A lone tryptophan, set on a helix beside a run of strands and loops, was the most distinctive residue of this site on the [ribosomal protein bS18]-alanine N-acetyltransferase from Marinobacterium. The rest of the surface mixed aliphatic side chains with acidic and basic ones. All structures and outcomes here were computed, with each verdict resting on a predicted interface and none on an experiment.

The target sequence: MTDICSLNTAALSSVQTLDESCFADEPFASAWWHKAVDERGAAAWLCWRGEQLAGYCLFSRVLDEAELLRVATAPAARRQGVGIALLQHAEQALRADGIERLLLEVRQSNRSAQALYQKLGWQTIARRKDYYPHPDGYEDALIYQRTL

The starting design, a minibinder of 93 residues: SDEARDKITTIVADLMGAIEGEGPDEEFRLYVSIEPIELPDADFPVAMRVRRKSDGELVGYESAFLTEEELELLVDAVRAEPKFDVVVRVVDI

In the starting model, the binder's first strand placed R29 and Y31 by target L63, D64 and E65, and E35 by target R128 and Y131. On its second strand, R49 and R51 formed salt bridges with target E65. Its third strand lay against target R128 and nearby residues, while the fourth strand and tail ran past target V62 and L69 toward the tryptophan, W32. Each round mutated the incumbent, the best design up to that point.

The first round tried S63A, which came out far behind the starting design in the prediction. Binder S63, on the third strand, had rested against target R128, and with alanine there the binder could not be placed with confidence. Only a hydroxyl was removed, so a small polar group may suit the arginine's surroundings, although no hydrogen bond was seen to support that reading.

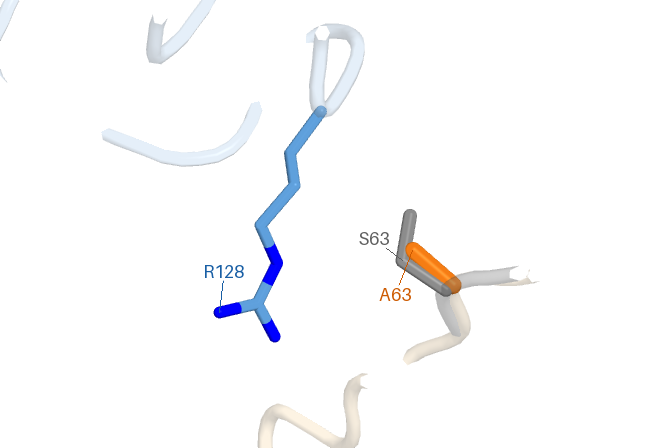
S63A overlaid on the earlier pose beside target R128, with the old side chain in gray, the new one in orange and the target in blue. The close-ups each come from a single predicted structure, whose polar contacts are dashed; the description keeps to bonds found in a majority of the models.

L58F, in round two, also fell far behind. The leucine sat in a binder loop and made a hydrophobic contact with target I125, whereas the phenylalanine variant had no reliable pose. The ring kept the position nonpolar, which suggested a problem of size or shape.

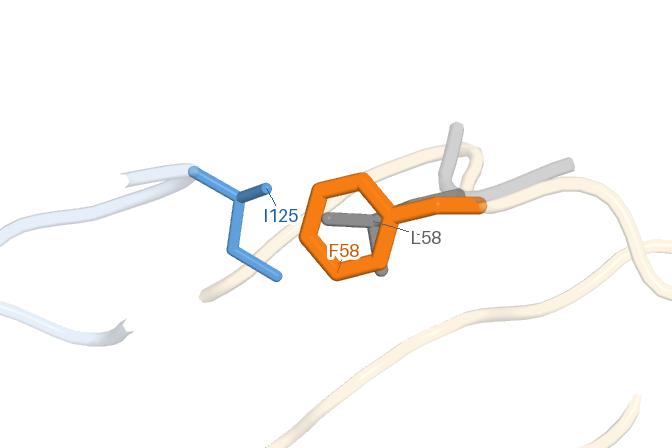
L58F on the earlier pose, with target I125.

Round three shortened the binder's last residue with I93V, and the prediction put it far behind the incumbent. I93 had only grazed target F28, W32 and R70, yet the valine variant yielded no trustworthy complex. Such light contacts did not explain so large an effect.

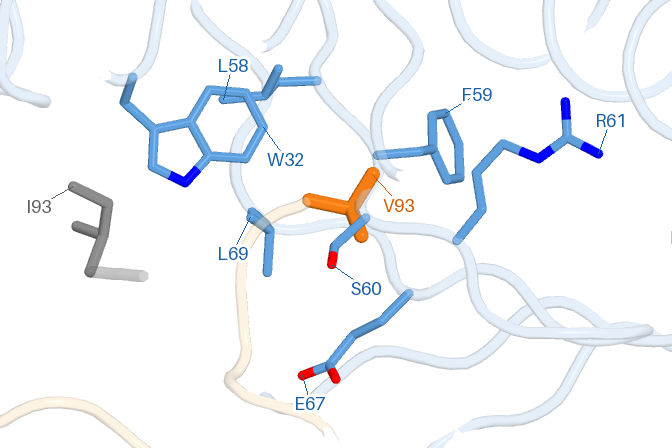
I93V on the earlier pose, near target W32, L58, S60 and L69.

With S63Q, round four finished far behind as well. The serine's contact with target R128 gave way to an uncertain placement of the binder. Glutamine is polar but much longer, so together with the alanine result it suggested that this position called for both small size and polarity.

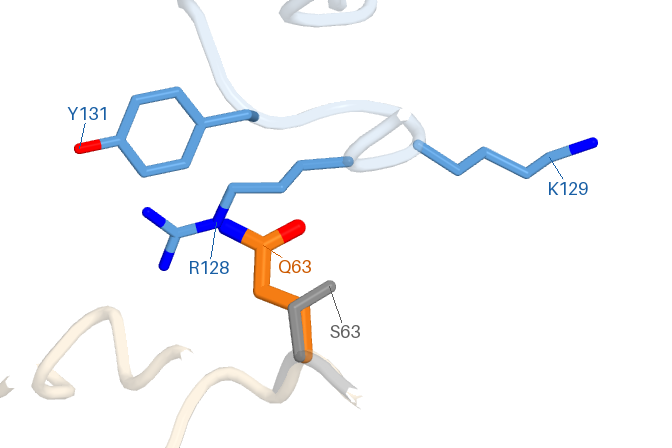
S63Q on the earlier pose, with target R128, K129 and Y131.

Round five combined R29F and R89T, and the pair came out far behind. Binder R29 had leaned on target L63, while binder R89, on the fourth strand, had lain against target V62 and hydrogen-bonded to the backbone of target R61. No dependable pose remained to inspect, and the loss could not be assigned to either mutation alone.

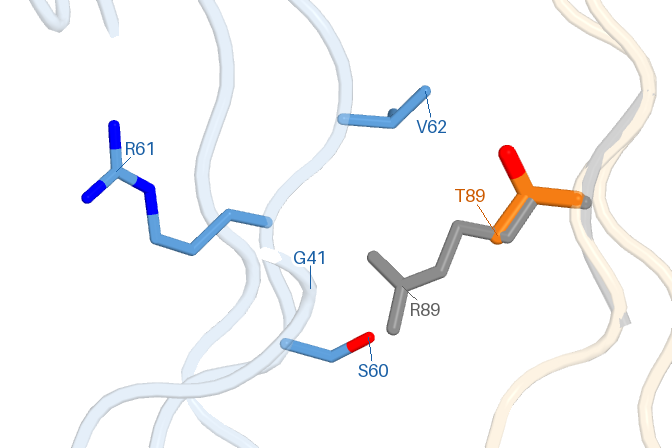
R89T on the earlier pose, with target G41, S60, R61 and V62.

In round six, I93F came out ahead in the prediction and became the incumbent. Where isoleucine had skimmed the surface, phenylalanine settled among target W32, A36, E39, G41, A42, L58, S60 and L69. The larger ring plausibly filled a mostly nonpolar recess beside the tryptophan that the isoleucine had not occupied in the starting design.

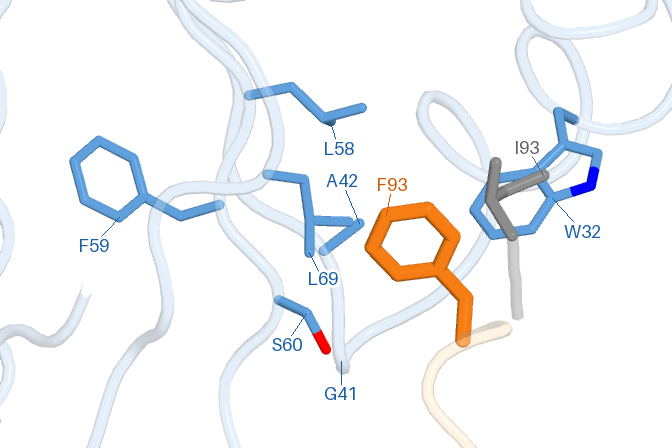
I93F with the old binder laid onto the new pose, among target W32, G41, A42, L58, S60 and L69.

V91L finished about level with the incumbent in round seven and was not kept. The valine, in the binder's tail, had sat against target L69, while leucine only brushed target W32, S60, E67 and L69. Binder F93 picked up a contact with target K35, but the rearrangement brought no clear net benefit.

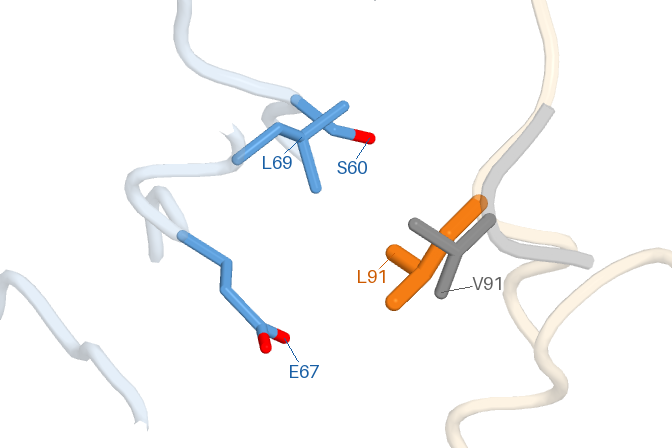
V91L beside target S60, E67 and L69.

Round eight's mutation, R89F, landed far behind. In the incumbent, binder R89 hydrogen-bonded to target S60 and the backbone of target G41, and it also touched target V62. The variant could not be confidently positioned, perhaps because a wholly nonpolar ring was a poor neighbor for those polar groups.

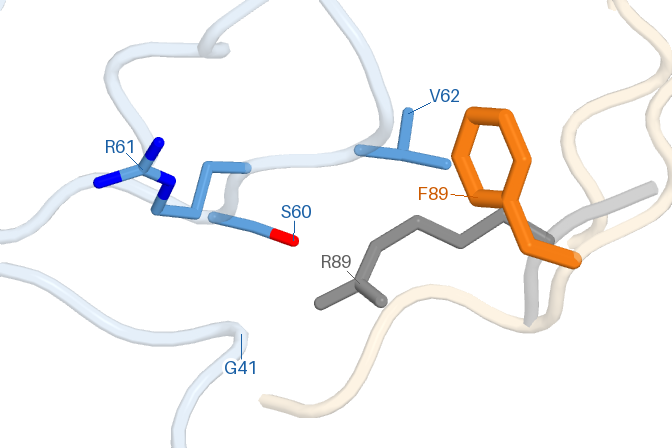
R89F on the earlier pose, with target G41, S60, R61 and V62.

The prediction placed R89Y ahead in round nine, and it was carried forward alongside I93F. Tyrosine kept the contact with target V62 without the arginine's hydrogen bonds, so those bonds were evidently dispensable. It differs from phenylalanine only by a hydroxyl, and a polar tip may have made the ring acceptable here. No partner for that hydroxyl appeared, however, so the contacts left the gap between the two rings unexplained.

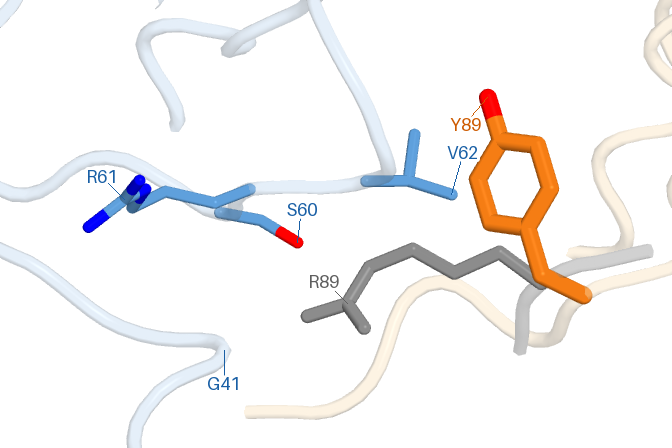
R89Y beside target G41, S60, R61 and V62.

Round ten reversed a charge with R49E and came out far behind. Binder R49 had formed a salt bridge with target E65 and rested on target L103, and the glutamate variant had no credible pose. The likely cause was an acid facing another acid where there had been an attractive pair.

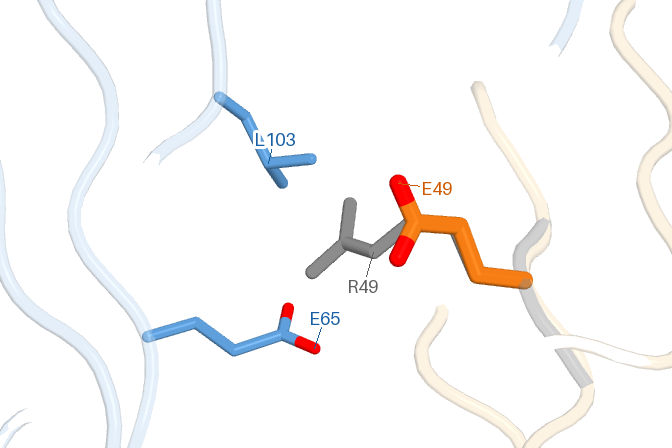
R49E on the earlier pose, with target E65 and L103.

V91L returned in round eleven, and this time it came out ahead and was kept. Leucine preserved the valine's contact with target L69 and also reached target E67, while binder F93 lost touch with target S60. The background differed from round seven only by R89Y, which suggested that this nearby residue influenced how well the longer side chain could sit.

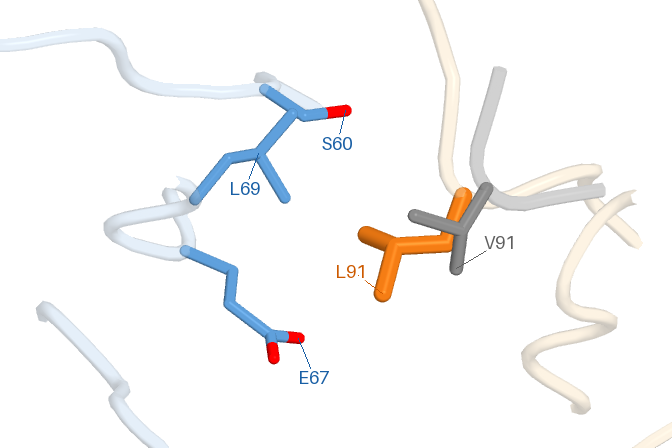
V91L with target S60, E67 and L69.

Round twelve paired S33K with L39R, moved ahead in the prediction, and brought both into the incumbent. Binder S33, on the first strand, had made no lasting contact, whereas the lysine formed salt bridges with target E67 and E105, despite lying near the like-charged target R128. Binder position 39, in a loop, had no stable partner before or after, and binder L91 gave up its contact with target E67. The new salt bridges were the more plausible source of the gain, but neither mutation was tested alone.

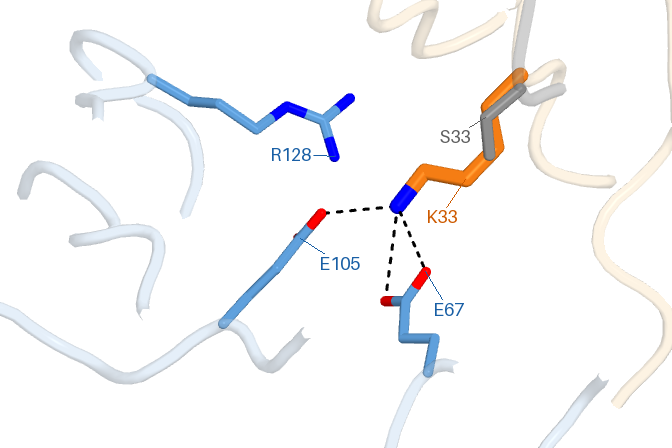
S33K among target E67, E105 and R128.

Y61P left the design far behind in round thirteen. The tyrosine, on the binder's third strand, had covered target A126, R128 and I143, and proline held none of them. Binder Y31 also lost contact with target L63, although binder R39 gained one with target Y138. Besides removing a broad ring, proline lacks a backbone amide hydrogen and may have disturbed the strand.

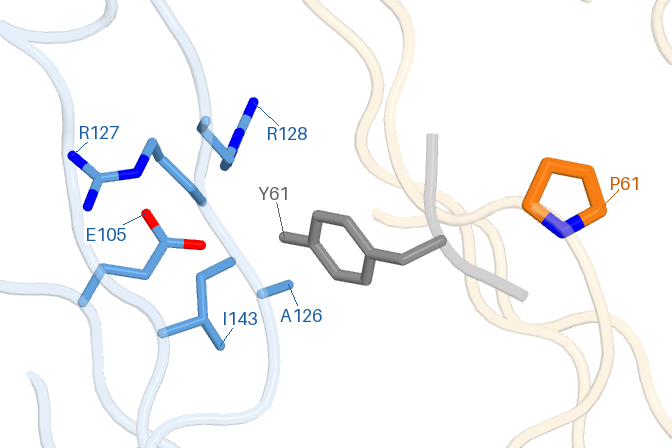
Y61P with target E105, A126, R127, R128 and I143.

Round fourteen tried the reversion F93I, which ran about even with the incumbent, so phenylalanine stayed. By then binder F93 lay against only target W32 and L69, and isoleucine reached both of these along with target K35, A36 and A42. The ring's earlier advantage therefore seemed to depend on background, possibly because the intervening mutations had changed how the tail sat.

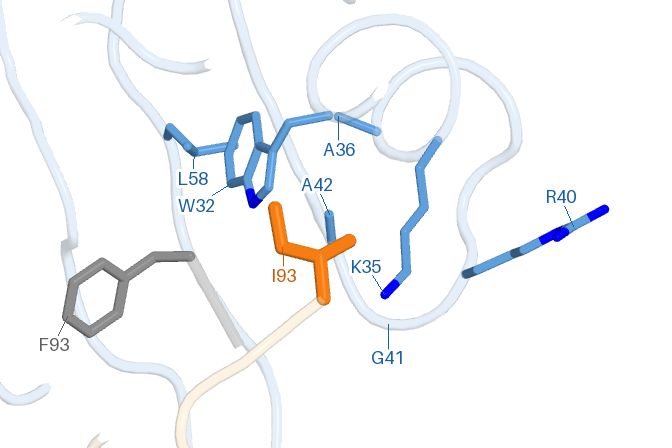
F93I with the old binder laid onto the new pose, near target W32, K35, A36 and A42.

In round fifteen, A47I came out far behind. The alanine, on the binder's second strand, had made only glancing contact with target R128, and isoleucine did little more with target E105 and R128. Elsewhere, packing was lost between binder Y31 and target L63 and between binder E35 and target Y131. The branched side chain may have pushed the neighboring strand out of position.

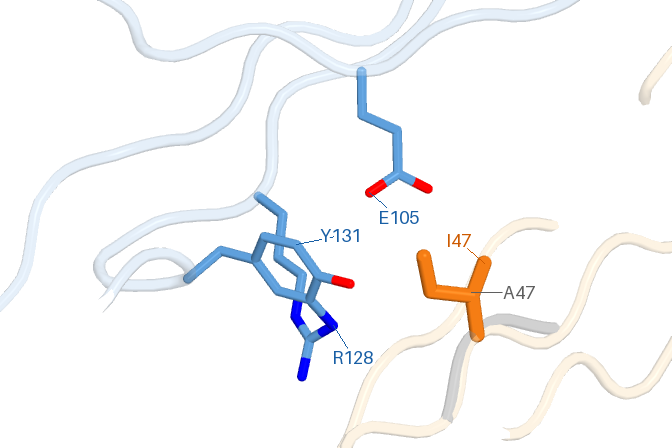
A47I beside target E105, R128 and Y131.

The best design overall was the incumbent from round twelve, carrying S33K, L39R, R89Y, V91L and I93F. It came out far ahead of the start in the prediction, with a confidently modelled interface.

Its sequence: SDEARDKITTIVADLMGAIEGEGPDEEFRLYVKIEPIERPDADFPVAMRVRRKSDGELVGYESAFLTEEELELLVDAVRAEPKFDVVVYVLDF

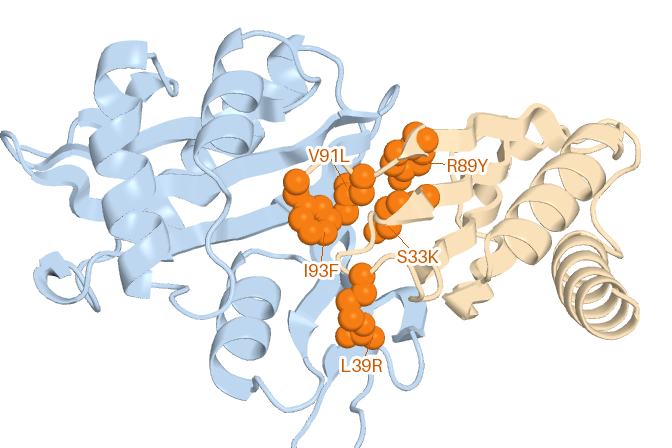
The whole final complex, with the target in pale blue, the binder in pale orange and the side chains that differ from the start as orange spheres.

Against this target, the predictions favored positive side chains facing the glutamates of the strands: binder R49 and R51 at target E65, and binder K33, introduced together with R39, at target E67 and E105. Around target R128 and I125, they favored a broad tyrosine at binder position 61, a small polar serine at 63, a compact alanine at 47 and a leucine at 58. Binder R29, Y31 and V87 covered target L63, and binder E35 and F65 met target Y131, although these, like R51, were never varied alone.

Toward target V62, L69 and W32, the predictions favored tyrosine at binder position 89, leucine at 91 once that tyrosine was present, and a sizeable hydrophobic residue at 93, where phenylalanine and isoleucine ended up comparable. In the backgrounds tested, they disfavored an acid at binder position 49, proline at 61, added bulk at 47 or 58, alanine or glutamine at 63, phenylalanine at 89, valine at 93, and the combination of R29F with R89T.